Reshaping a Nanobody Against a Pseudomonas DUF7683 Protein

An aspartate, flanked in sequence by two tyrosines, brings a negative charge into a binding site rich in hydrophobic side chains. It belongs to the target, a DUF7683 domain-containing protein from Pseudomonas, and the binder is a nanobody of 117 residues. All structures and binding outcomes here are computed predictions, not measurements.

Target sequence: MKHKIMGVVDGDDFATYETTLGIDGEALAKIMNWSQKEDHLYDYELSAAQIEALEKACSIELPRNLLLFLTSSN

Starting nanobody: QLQLVESGGGLVQAGGSLRLSCTASGSVYNMGWFRQGPGKEREFVAVISLRFGSTYYVDSVKGRFTISRDNAKNTLYLQMNSLKSEDTAVYYCAADTSPYGPTFDYWGKGTRVTVSS

Here is the predicted structure of the unmutated complex.
Amino acid sequence: MKHKIMGVVDGDDFATYETTLGIDGEALAKIMNWSQKEDHLYDYELSAAQIEALEKACSIELPRNLLLFLTSSN
Amino acid sequence: QLQLVESGGGLVQAGGSLRLSCTASGSVYNMGWFRQGPGKEREFVAVISLRFGSTYYVDSVKGRFTISRDNAKNTLYLQMNSLKSEDTAVYYCAADTSPYGPTFDYWGKGTRVTVSS
């Protein structure tokens, strides 16, 4: 399973930023408050708290000038 | 209310191929396919993020089934190759109309696929 952060300029339809997360699935589920097996099937706009938690968990810096979404694939 | 209409189901021999279609009557953000086999609970098959193009498949169909979308026709497809008898089921199209919601709230009536050995 691959998890990506997609960044969208407010008002646009496409991502202009994309990065793959190197994160443990249980750690990600905790950050996202996932409780169902199928919760990873959706796209999620990230809150400021979730962005901060992901930056800390993955030791990365995410752009704050974009709307950030989590999307998952296999 | 959003409506989802599936088509393309039928009888096919094992090893054959079939393409399902689902047309949505309005805007959607995520679409997917679920199926229910005889005497079984409904199970997830495949999903596509219409905004980002991400796809996810249940392990039993990965490499055999391909989910795709035609945005101009507002139509979701499921290309099913190398069909097996265990793929026999009613296939349901499902959609989520929220860019932020974690639920498939809208469902089609289903299309039957029967795979004969």

Residues are numbered sequentially along each chain, not by an antibody scheme. Each mutant is made from the working design, the best so far, and compared with it.

The F52->I + Y56->S + T103->A mutant is predicted to be a far worse binder than the starting nanobody. Binder F52 originally lies against target M6, V8, D43, F69 and T71, binder Y56 covers target M1, H40, L41, S73 and N74, and binder T103 grazes target Y42. The mutant, lacking both rings, cannot be placed reliably, and this result alone cannot divide the blame.

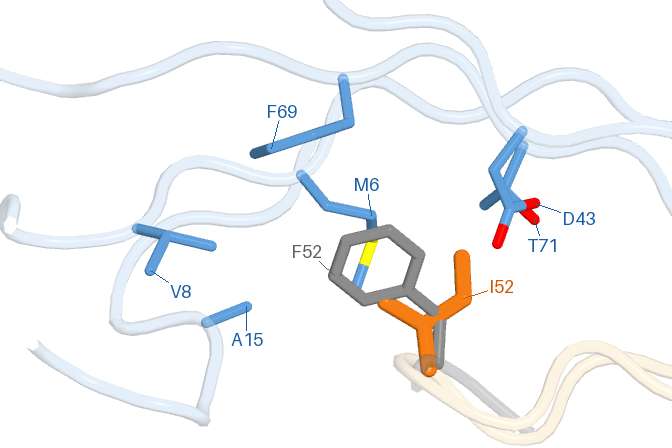
F52->I is laid onto the earlier pose near target M6, V8 and F69, with the old side chain gray, the new one orange and target residues blue. Here and below, any dashes link polar atoms that lie close in one sampled model; the description keeps to bonds found in a majority of the models.

Y100->F appears to be a non-event for predicted binding. Either ring only brushes target E45, so the hydroxyl seems to contribute little at this stage. Tyrosine stays.

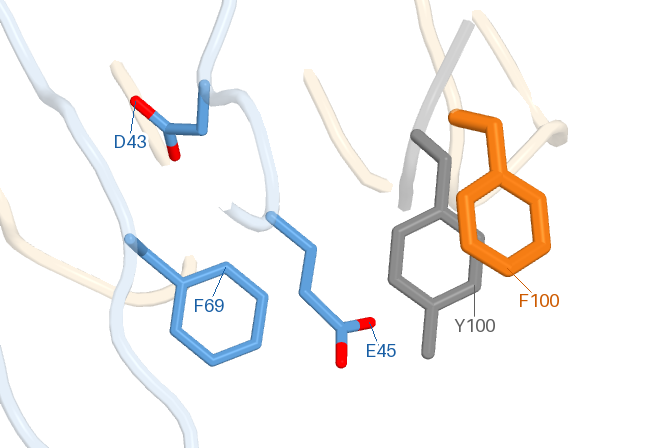
Y100->F is shown with target D43, E45 and F69.

S54->H is a large loss for modelled binding. The binder's serine nestles against T71, on a target strand, and hydrogen-bonds to it. With histidine no dependable complex emerges, probably because a ring cannot fit where the small hydroxyl does.

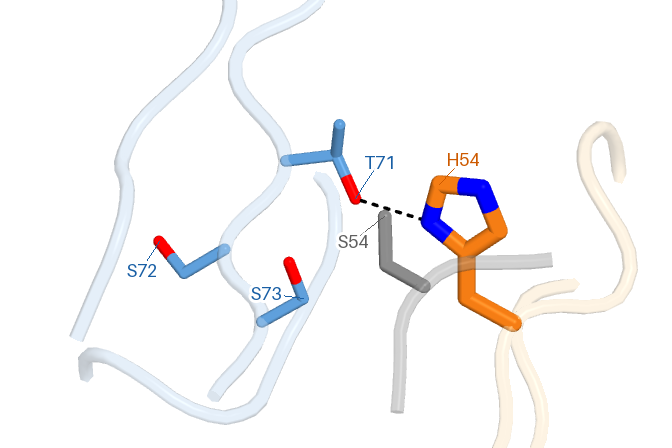
S54->H is shown with target T71, S72 and S73.

When P99->Y modifies the binder, its predicted affinity holds steady. Neither proline nor tyrosine keeps a lasting hold on the target, and the replacement is set aside.

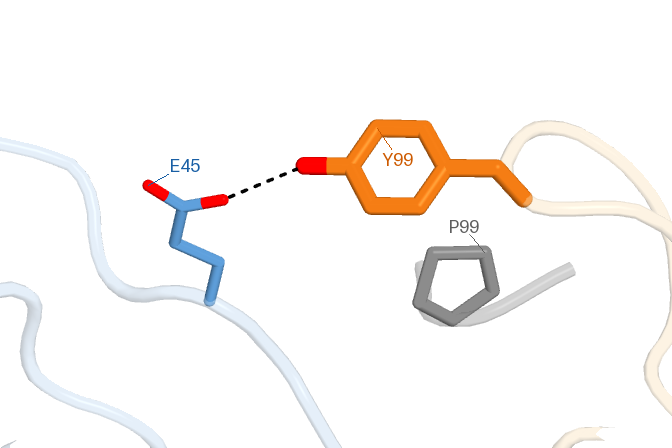
P99->Y appears near target E45, with the old binder laid onto the new pose.

The F104->L mutant is expected to bind about as well as the working design. Leucine rests against target Y42 as phenylalanine does, suggesting that an aromatic ring is optional. Binder T103 takes over from P102 against that tyrosine, and binder R51 gains a hydrogen bond to the backbone of target D12. With no net benefit, F104 remains.

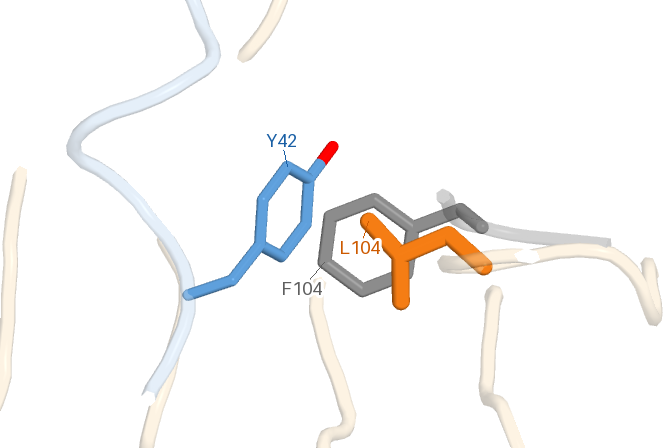
F104->L is shown beside target Y42.

By prediction, F52->Y is a severe loss for binding. Only a hydroxyl is added, yet the nanobody no longer has a credible position on the target. The patch around target M6, V8 and F69 is nonpolar, and it may offer the hydroxyl neither room nor a well-placed partner.

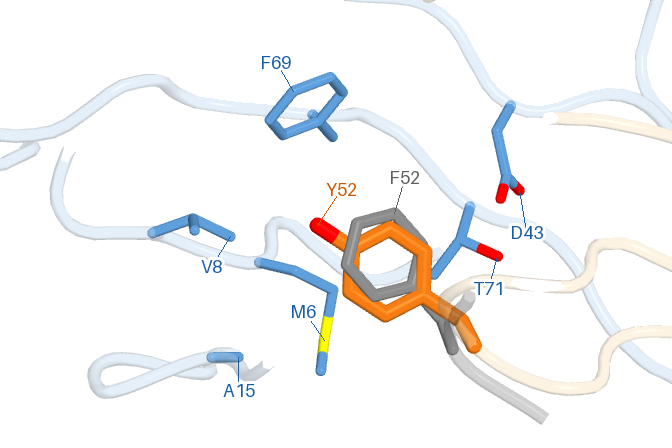
F52->Y is shown among target M6, V8, D43 and F69.

S49->R + R51->Y + Y56->F is a loss for computed binding. Binder S49 hydrogen-bonds to target D43, the site's flanked aspartate; arginine forms a salt bridge there and also bonds to the target backbone at H40, L41 and S72. Binder Y51 leans on target D13, and binder F56 keeps the tyrosine's neighbours, but binder V47 parts from target L41. Accommodating arginine may cost more than its bonds repay, although the three effects cannot be separated.

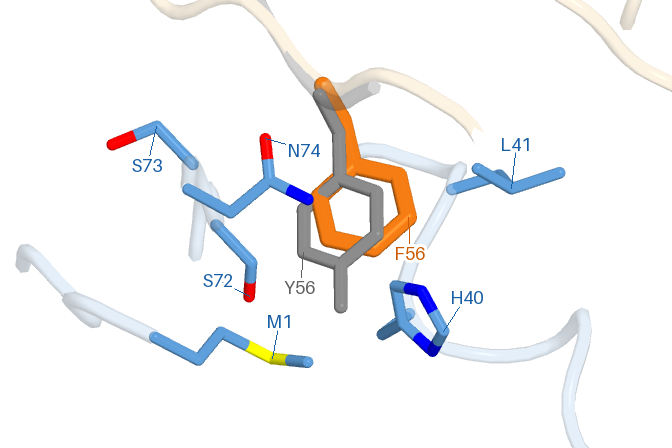
Y56->F is shown with target M1, H40, L41, S73 and N74.

With P99->Y + G101->R + T103->G, the binder's predicted affinity rises. Binder Y99 now reaches target D43 and F69, while R101 finds no stable partner. The backbone hydrogen bond to target Y42 passes from binder P102 to G103. Since P99->Y alone is neutral, the gain seems to need at least one of its companions, perhaps to reshape the loop. All three enter the working design.

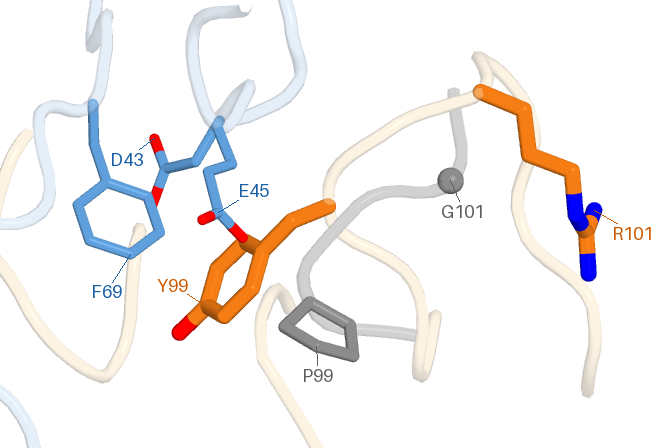
P99->Y and G101->R are shown with target D43, E45 and F69.

The V28->A mutant is modelled as a better binder than the working design. Neither side chain steadily meets the target, so direct contacts do not explain the gain. Elsewhere, binder Y99 acquires a hydrogen bond to target E45, and binder G103 loses its bond to target Y42. A28 is carried forward.

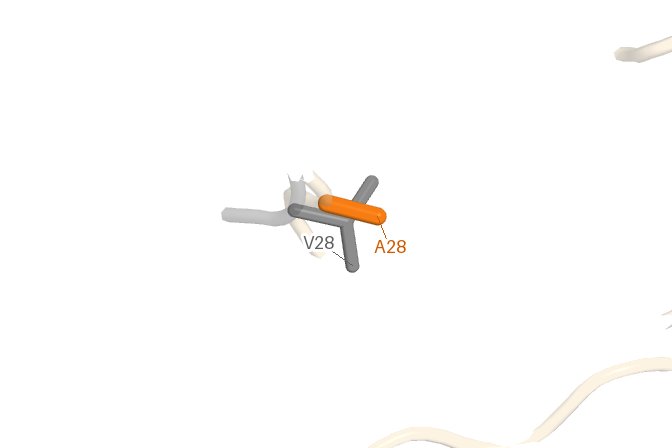
V28->A is shown with no target residue close enough to draw.

N30->Y + Y99->R + G103->T looks like a non-event for predicted binding. Binder N30 bonds to the backbone of target L41, whereas Y30 bonds to that of target D43 and lies along Y42 and D43. Binder R99 gives up the tyrosine's contacts with target E45 and F69, and position 103 stays marginal. Gains and losses may cancel, and none of the replacements is kept.

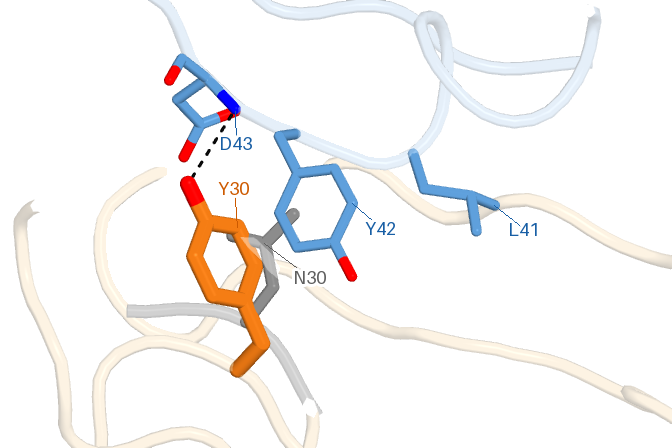
N30->Y is shown with target L41, Y42 and D43.

F52->I, now on its own, is a large loss for predicted binding. No trustworthy complex forms, presumably because the shorter, branched side chain cannot span the target surface from M6 and V8 to F69 and T71. This replacement could by itself account for the first mutant's result.

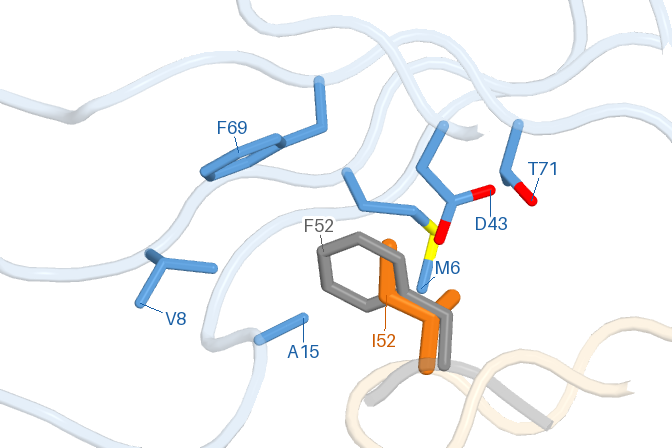
F52->I is shown among target M6, V8, F69 and T71.

Through Y99->W the binder gains a larger ring, and its computed affinity holds steady. Tryptophan does not maintain the tyrosine's contacts with target E45 and F69, which suggests that they are dispensable here. The working design retains Y99.

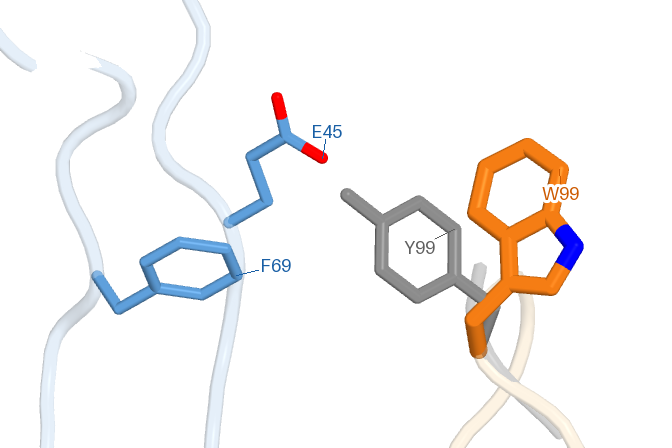
Y99->W is shown with target E45 and F69.

The D96->R mutant is predicted to be a far better binder than the working design. Both side chains touch target Y42, but arginine adds a hydrogen bond to the backbone of target D43. Binder N30 also moves its hydrogen bond from the backbone of target L41 to that of D43, settling against Y42 and D43, while binder Y99 loses a bond to target E45. Exchanging a negative charge for a positive hydrogen-bond donor plausibly suits this acidic stretch. R96 joins the working design.

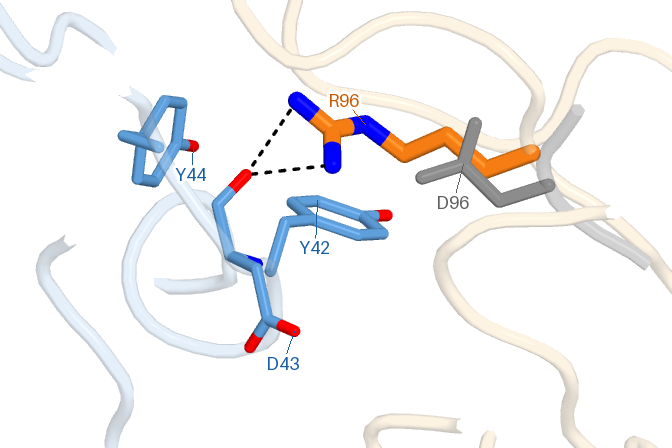
D96->R is shown with target Y42, D43 and Y44.

Taken alone, N30->Y reads as a heavy loss for modelled binding. Tyrosine still meets target Y42 but drops the asparagine's contacts with D43, and binder R96 loses its hold on both residues. The earlier, neutral mutant containing Y30 had aspartate at 96 and two other replacements, so the ring may be costly here because it displaces the arginine.

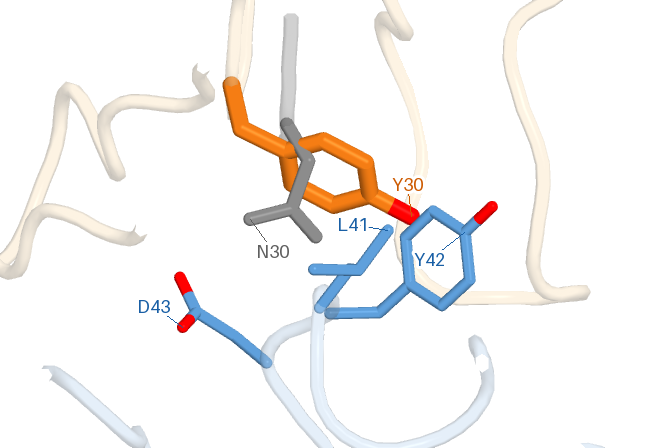
N30->Y appears beside target L41, Y42 and D43.

S49->N is a large loss for predicted binding. Asparagine preserves the serine's hydrogen bond to target D43 and presses against that residue, but binder N30 comes away from target Y42 and D43. As in the mutant containing R49, a larger side chain seems to make its own contacts at a neighbour's expense.

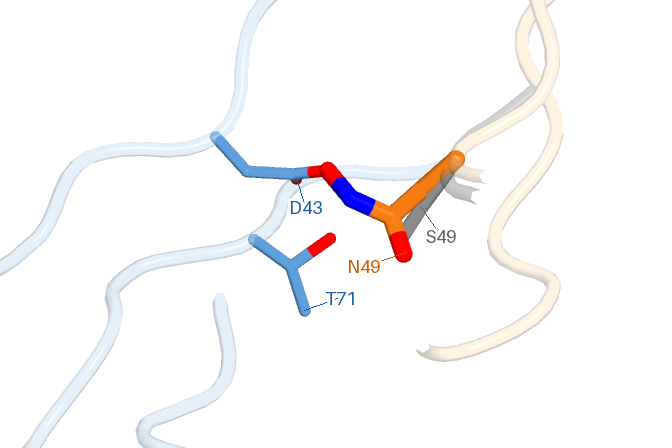
S49->N is shown with target D43 and T71.

When Y56->S is introduced alone, the expected affinity holds steady. The binder's tyrosine covers target M1, H40, L41, S73 and N74 and hydrogen-bonds to H40, whereas serine merely skims part of that surface. The contacts do not explain why losing so much costs so little. Y56 stays.

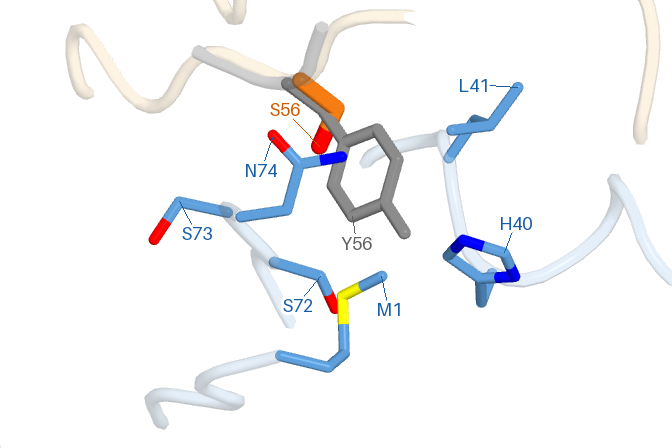
Y56->S is shown with target M1, H40, L41, S73 and N74.

The P102->L mutant is computed to be a worse binder than the working design. Proline sits against target D39 and Y42, and leucine against Y42 and Y44. Binder Y99 and Y100 both lose hydrogen bonds to target E45, and binder N30 loosens against target D43, suggesting that proline's rigid ring helps position the loop. P102 is retained.

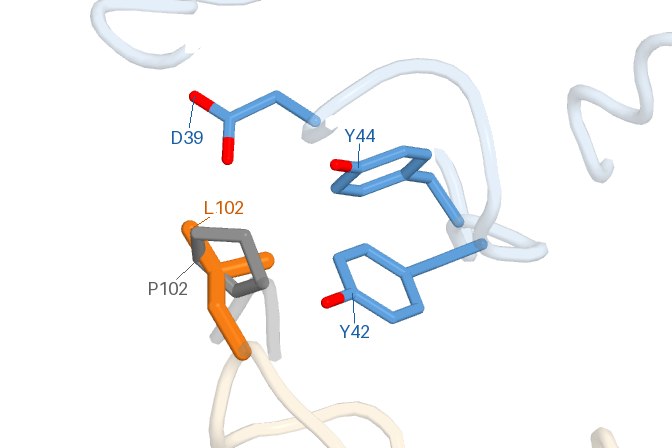
P102->L is shown with target D39, Y42 and Y44.

The best design overall carries V28->A + D96->R + P99->Y + G101->R + T103->G. Its interface is modelled with confidence, and it is predicted to bind far better than the starting nanobody.

Final nanobody: QLQLVESGGGLVQAGGSLRLSCTASGSAYNMGWFRQGPGKEREFVAVISLRFGSTYYVDSVKGRFTISRDNAKNTLYLQMNSLKSEDTAVYYCAARTSYYRPGFDYWGKGTRVTVSS

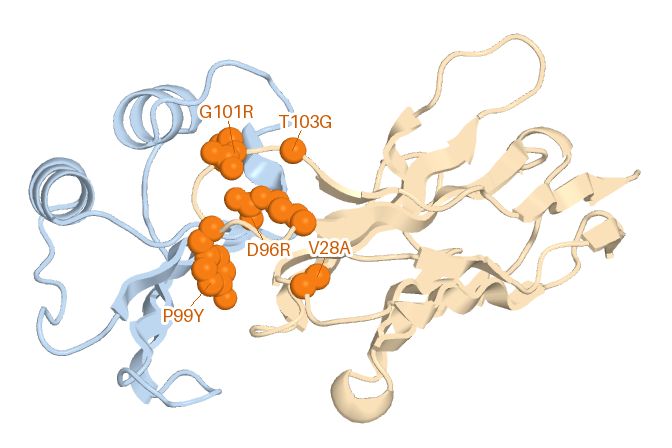
The final complex shows the target in pale blue and the binder in pale orange, with side chains that differ from the start as orange spheres.

Against this target, the predictions favor phenylalanine at binder position 52, covering target M6, V8 and F69, with small serines at 49 and 54 to bond with target D43 and T71. They favor arginine at binder 96 together with asparagine at 30, both lying against target Y42 and bonding to the backbone of D43. Elsewhere in the binder they prefer alanine at 28, proline at 102 and the combination of Y99, R101 and G103, while positions 56, 99, 100 and 104 each tolerate the single replacements tried. They disfavor isoleucine or tyrosine at 52, aspartate at 96, added bulk at 49 or 54, and tyrosine at 30 once R96 is present.